User: The target is the LRAT domain-containing protein from Photobacterium: MQFTHYPAGTVLRVRFSTYWHYGIADGQGCVIHNSKKWREVRREPETEFAEGRAIEVSKIKGDDPDQAVALATSQIGRPYDLLQHNCEQFVREAHGLPAECTQIQRLLAAAAGGYLTLKAESHLERLAGIGMLVGAVSASSEMTPYPKAAAGARLAVGSGLILTTLYRTLLKKR

The starting minibinder is: SLEKEIESLMRLAEIALAKAKADLKKAEAGEDEDMSEEERQAKIADLRETIARLSIGLFISRQNFRDYFQ

Here is the predicted structure of the unmutated complex.
């Protein structure tokens, strides 16, 4: 596979079996990424970043690509952490975006959906749990995978779970 | 408004979650001197369930709140 030279600040991703790995192109044939393999932020050639996989251009971007590369470069050597300092959070931080990891959010949504499906007190909560499991598994978008109406339904279930839990806590103190 | 009501609910859930986690640490440490072992274990199980439900409810709500209102 032949990799094209990407402009500085371009966010790139490669698909591993269960997740996407993210990096930011430096404009000179290398990628700065928070590497799980090296357990730190590193600058590597595009071929090392790709590990034989197809590189995709991510939709994550900011207003100042040169500043993003400068910030990313200043972080070289920073330790990796799956929850707080992972590869997707790194590229979002470099572009001045909230340090979110949509992949972890989807994994946690899948775990939450599974829990809700198995432990829900109502059929509606269980159906919402199943819907979240399906959505989390089928969606790989860097944007929200669900339409606004479905988001409203899931929000009602999440809010309901909070309300019923708070009510149960109040009753048990009696 | 509905948006503000749900925001308030999420804030209450966050406060309740923090309290439940603190109470769990106390129960696990055996700091409740008037509690039998059976009572302590029942409280621990209840707190873990409360923590799980609030954590899941908050996670679902935060993610979908943005998508629905924003």

Model: All structures and binding changes here come from a computational model, not from measurements.

User: The first step is F69Y, where the binder's Phe69 rests on the target's Leu155. Should it go into affinity maturation?

Model: Optional; predicted binding seems unaffected. Tyrosine keeps the Leu155 contact, and its hydroxyl apparently adds little. The starting design remains the parent, our best so far.

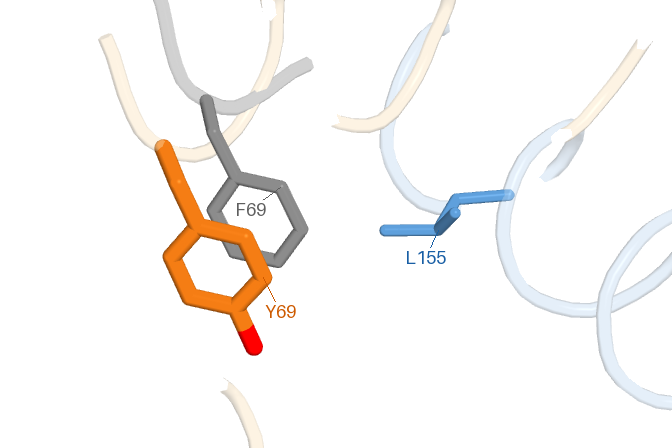
F69Y beside the target's Leu155, with the old side chain gray, the new one orange and target residues blue. Only one of the repeated predictions is pictured each time, with dashes for its possible hydrogen bonds; the text goes by what most predictions agree on, which may be fewer bonds.

User: Next come F59A, S61T and Q63L. Phe59 touches the target's Leu108 and Ala109, Ser61 hydrogen-bonds to its Ser159 backbone, and Gln63 has no steady partner. Does this variant retain, exceed or fall short of the parent's binding?

Model: It is predicted to exceed it, and becomes the parent. On the target, Ala59 still meets Leu108, Thr61 adds contact with Leu155 and a hydrogen bond to the Gly158 backbone, and Leu63 reaches Ile104 and Gln105. Better hydrophobic fit is plausible, though no swap can be credited alone.

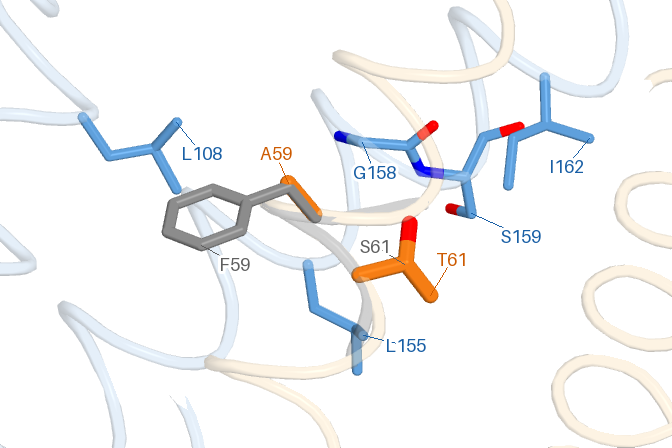
S61T and F59A, with the old binder laid onto the new pose, near the target's Leu108, Leu155, Gly158 and Ser159.

User: Leu54 lies against the target's Ile162, Thr165 and Leu166. Would L54V bind better or worse?

Model: About the same, by prediction. The shorter valine keeps only Thr165, suggesting that the other contacts here contribute little. The parent stays.

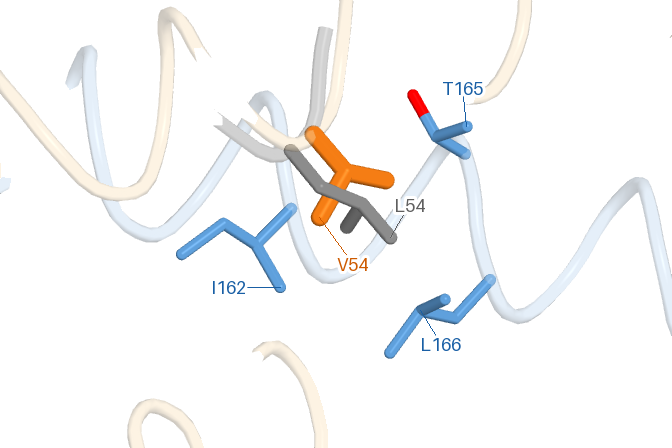
L54V with the target's Ile162, Thr165 and Leu166.

User: Arg53 forms salt bridges with the target's Glu121 and Glu125 and hydrogen bonds with its Thr164 and Thr165. Thr61 bonds to the target backbone at Gly158 and Ser159. Which way does affinity move with R53K and T61L?

Model: Downward, in the model, so both are dropped. Lys53 keeps the Glu125 bridge but loses the Glu121 bridge and the threonine bonds. Leu61 touches the target's Leu155, Gly158 and Ile162 but has no hydroxyl to offer the backbone. Either polar loss could be responsible.

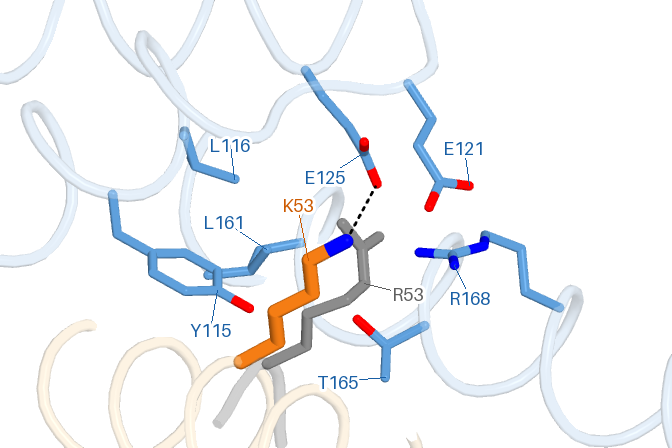
R53K among the target's Tyr115, Glu121, Glu125 and Thr165.

User: Asp67 hydrogen-bonds to the target's Gln105 and sits against its Glu100. Does D67G belong in affinity maturation?

Model: Yes; it seems to boost predicted binding, and joins the parent. Glycine only grazes the target, while the binder's Arg62 gains contact with the target's Leu83 and Gln84. Removing a negative charge beside Glu100 probably relieves repulsion and lets the helix settle closer.

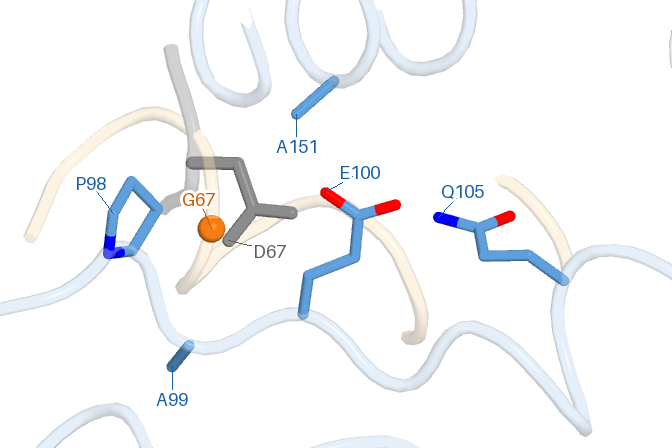
D67G near the target's Pro98, Ala99, Glu100 and Gln105.

User: Leu63 now nestles among the target's Leu83, Ile104, Gln105 and Leu108. Does L63P retain, exceed or fall short of the parent's binding?

Model: It falls far short in the prediction and is discarded. Proline touches the target's Gln105 and Tyr146 but loses the hydrophobic cluster. Lacking a backbone NH, it probably distorts the binder's second helix too.

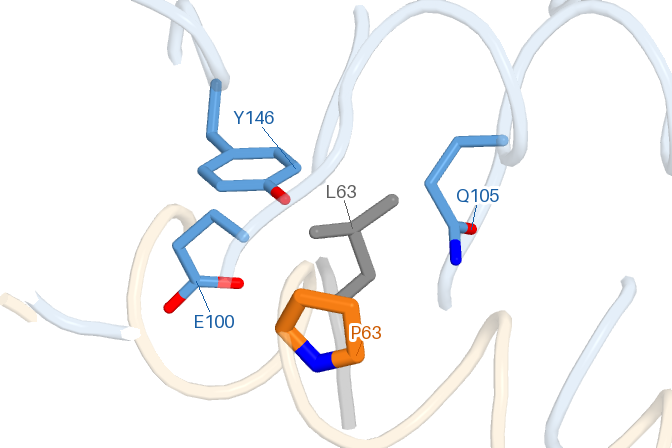
L63P, with the old binder laid onto the new pose, near the target's Glu100, Gln105 and Tyr146.

User: Would L63F, in that same cluster, bind better or worse than the parent?

Model: Far worse, the model says, so leucine stays. Phenylalanine keeps leucine's partners and adds the target's Cys101, but the binder's Ala59 loses the target's Leu108, and Arg62 loses Leu83. The ring may be too bulky for its neighbors to seat properly.

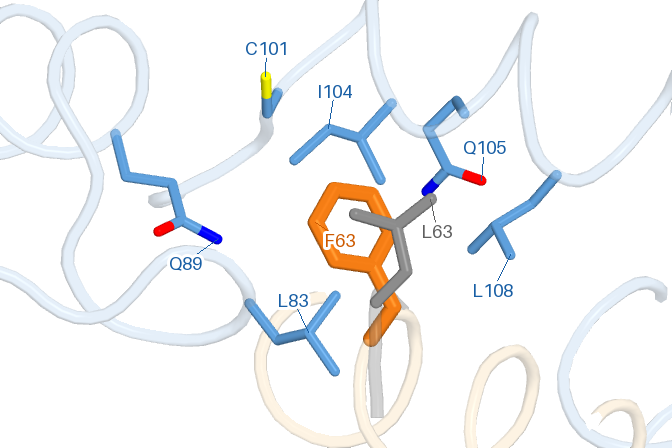
L63F among the target's Leu83, Cys101, Ile104, Gln105 and Leu108.

User: Arg53 pairs with the target's Glu121 and Glu125. Arg66 forms a salt bridge with its Glu93, bonds to its Gln84 backbone and touches His85 and Ala99. Where does affinity go with R53M and R66T?

Model: Sharply downward, as computed, and neither is kept. Met53 touches the target's Tyr115 and Thr165 without salt bridges, and Thr66 has no steady partner. These acidic patches likely favor long, positive side chains, though the two losses cannot be separated.

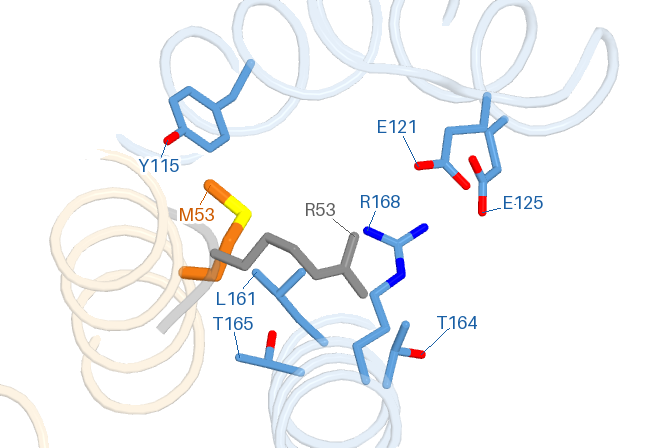
R53M near the target's Tyr115, Glu121, Glu125 and Thr165.

User: Ala59 touches the target's Leu108, and Arg66 reaches its Glu93 and Gln84. Should A59G and R66H go into affinity maturation?

Model: No; together they seem to undermine predicted binding severely. Neither new residue holds a steady contact. Glycine gives up the methyl group and may loosen the helix, while histidine is shorter than arginine and mostly uncharged. Either could explain the drop.

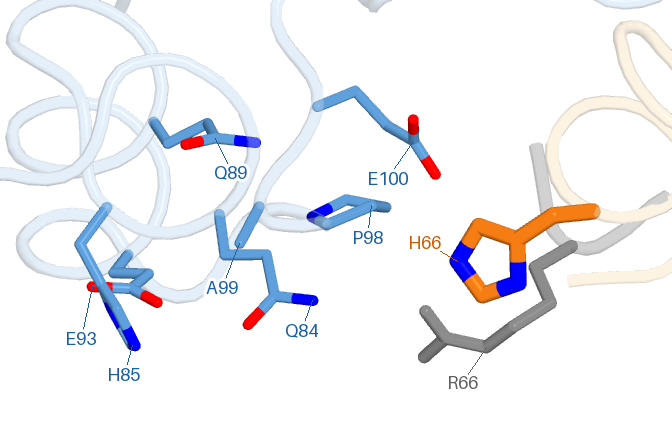
R66H near the target's Gln84, His85, Glu93 and Ala99.

User: Ser1 has no steady target contact, and Glu49 sits near the target's like-charged Glu121. With S1N and E49D, is the parent's binding retained, exceeded or not reached?

Model: Exceeded, according to the model, making this the new parent. Asn1 finds no partner. Asp49 stays near Glu121 but hydrogen-bonds to the target's Tyr115 and forms a salt bridge with its Arg168. The binder's Arg53 trades its Glu121 bridge and threonine bonds for a bond to the target's Lys119 backbone. The shorter acid is the likelier cause, though it is not tested alone.

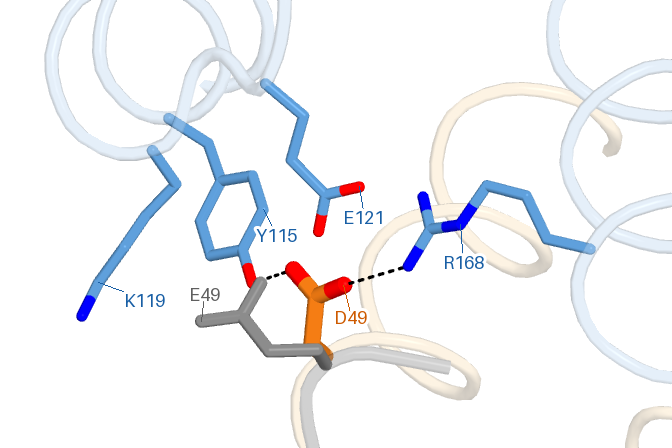
E49D with the target's Tyr115, Lys119, Glu121 and Arg168.

User: Ala52 rests against the target's Tyr115. Would A52S bind better or worse?

Model: Worse, by prediction, so alanine stays. Serine still touches Tyr115, and the contacts offer no clear explanation. A polar hydroxyl may suit the aromatic ring less well, and serine is a poorer helix former.

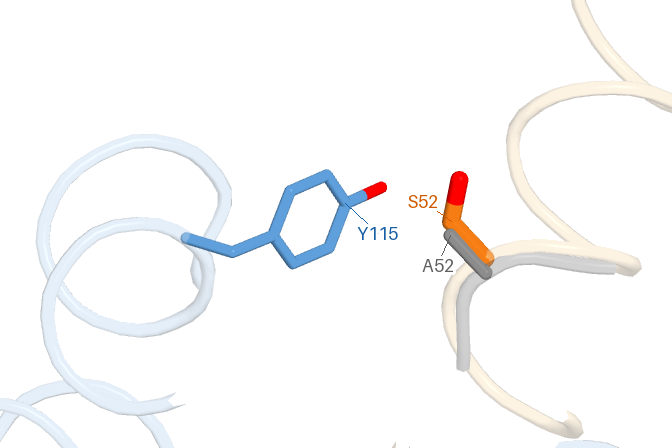
A52S beside the target's Tyr115.

User: Which way does affinity move with A59I, where the binder's alanine meets the target's Leu108?

Model: Steeply downward in the model; the parent stands. Isoleucine keeps Leu108 and adds the target's Leu83, yet the binder's Ile60 loses the target's Arg154. A branched side chain probably crowds this spot, so extra contact need not mean better fit.

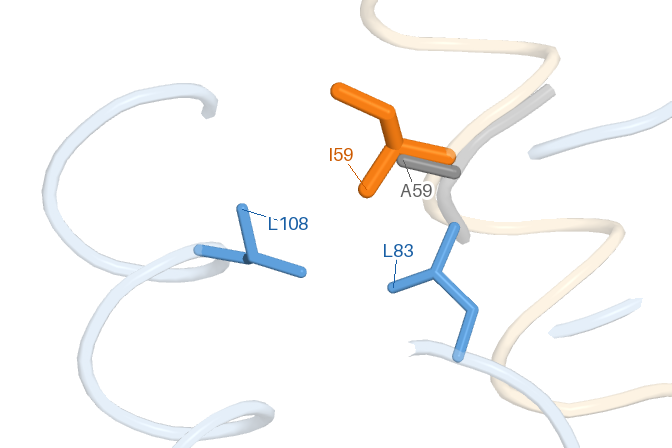
A59I with the target's Leu83 and Leu108.

User: Now L9F, R53Q and Y68V. On the target, Leu9 touches Ser159, Ile162 and Leu163, Arg53 pairs with Glu125, and Tyr68 covers Lys148, Ala151, Gly152 and Leu155. Should these enter affinity maturation?

Model: No; the set seems to weaken predicted binding greatly. Phe9 keeps the same partners. Gln53 hydrogen-bonds to the target's Tyr115, Thr165 and Arg168 but loses the salt bridge, and Val68 keeps only Ala151 and Leu155. Lost charge, lost aromatic coverage or added bulk could each contribute.

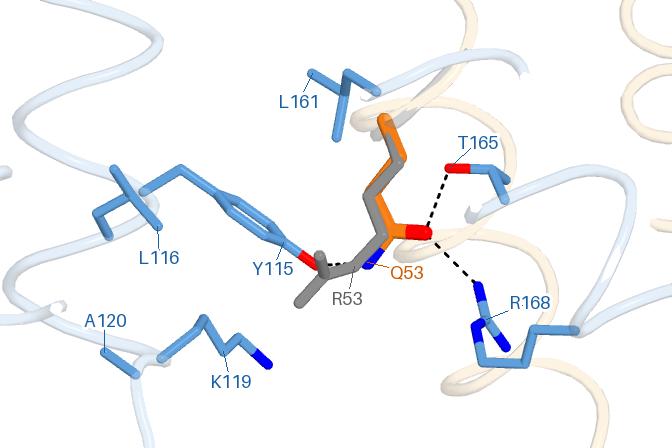
R53Q near the target's Tyr115, Lys119, Thr165 and Arg168.

User: Leu58 touches the target's Ile162, and Phe65 just brushes its Gln84 and Leu155. Does L58F with F65L retain, exceed or fall short of the parent's binding?

Model: It is expected to fall short, and is set aside. Leu65 settles against Leu155, but Phe58 hardly reaches Ile162, and the binder's Asp49 loses its bridge to the target's Arg168. A poorly fitting ring at 58 is one possible cause.

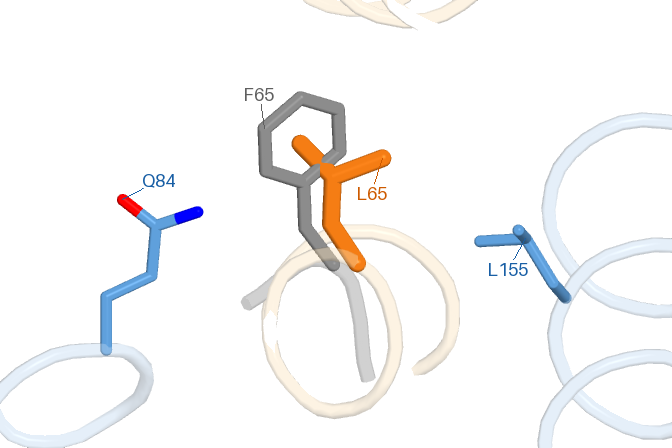
F65L with the target's Gln84 and Leu155.

User: Leu9 lies along the target's Ser159, Ile162 and Leu163, and Phe69 rests on its Leu155. Would L9F with F69A bind better or worse?

Model: Far worse, as modelled, so neither is kept. Phe9 again keeps its partners, while Ala69 loses Leu155. Since tyrosine is tolerated at 69, the missing ring may matter, but L9F features in both this large drop and the earlier one.

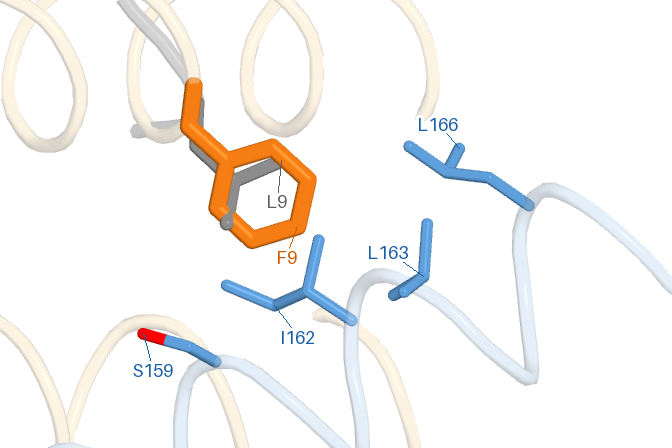
L9F among the target's Ser159, Ile162, Leu163 and Leu166.

User: Lys19 sits near the target's like-charged Lys173. Where does affinity go with K19Q?

Model: Nowhere; predicted affinity stays put, and so does the parent. Glutamine removes the charge and finds no steady partner. Any repulsion between these flexible lysines is probably weak, unlike that inferred at position 67.

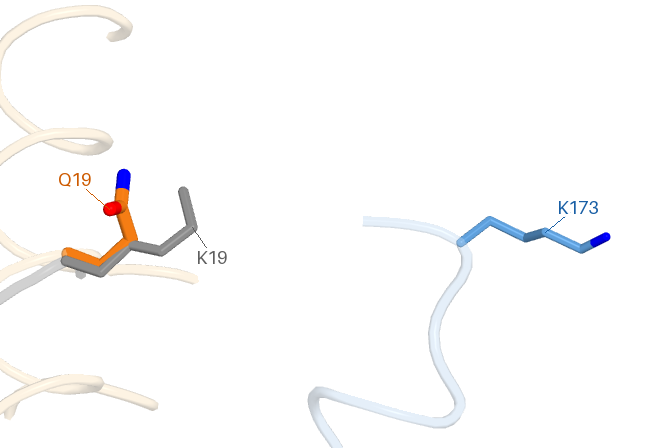
K19Q near the target's Lys173.

User: Consider R53E, G57A and Y68F. On the target, Arg53 pairs with Glu125, Gly57 skims Gly158, Leu161 and Ile162, and Tyr68 spans Lys148, Ala151, Gly152 and Leu155. Should these go into affinity maturation?

Model: No; they seem to undermine predicted binding. Ala57 contacts Leu161 and Ile162, and Phe68 loses Lys148. Glu53 gives up Glu125 and engages the target's Tyr115 and Arg168, while the binder's Asp49 loses its bonds to both. The two acids may compete, though no swap is isolated.

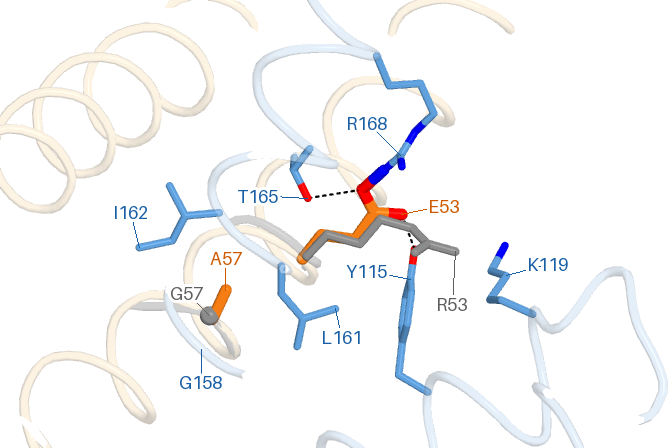
R53E and G57A near the target's Tyr115, Leu161, Ile162 and Arg168.

User: Which design comes out best, and what does this target want from a binder?

Model: The best carries S1N, E49D, F59A, S61T, Q63L and D67G, and is predicted to bind far better than the start: NLEKEIESLMRLAEIALAKAKADLKKAEAGEDEDMSEEERQAKIADLRDTIARLSIGLAITRLNFRGYFQ

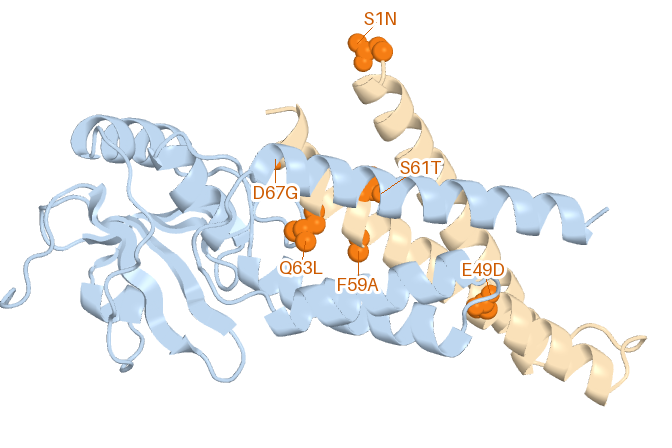
The whole final complex, with the target pale blue, the binder pale orange and side chains that differ from the start as orange spheres.

The predictions favor a closely fitted hydrophobic face, mostly on the binder's second helix. Ala52 suits the target's Tyr115, Ala59 its Leu108, and Leu63 its Leu83 and Ile104. Ile56 and Ile60 also line this face but are never varied. Results from combined swaps tentatively support leucines at 9 and 58 against the target's Ile162, aromatic rings at 68 and 69 over its Leu155, and a hydroxyl at 61 for its Ser159 backbone.

Around that face, the predictions favor matched charges: Asp49 by the target's Arg168, Arg53 by its Glu125 and Arg66 by its Glu93, though each is changed only alongside other swaps. At 67, near the target's Glu100, glycine is preferred to aspartate. Positions 19 and 54 tolerate the conservative or neutralizing swaps tried. The predictions argue against serine at 52, extra bulk at 59 or 63, and proline at 63.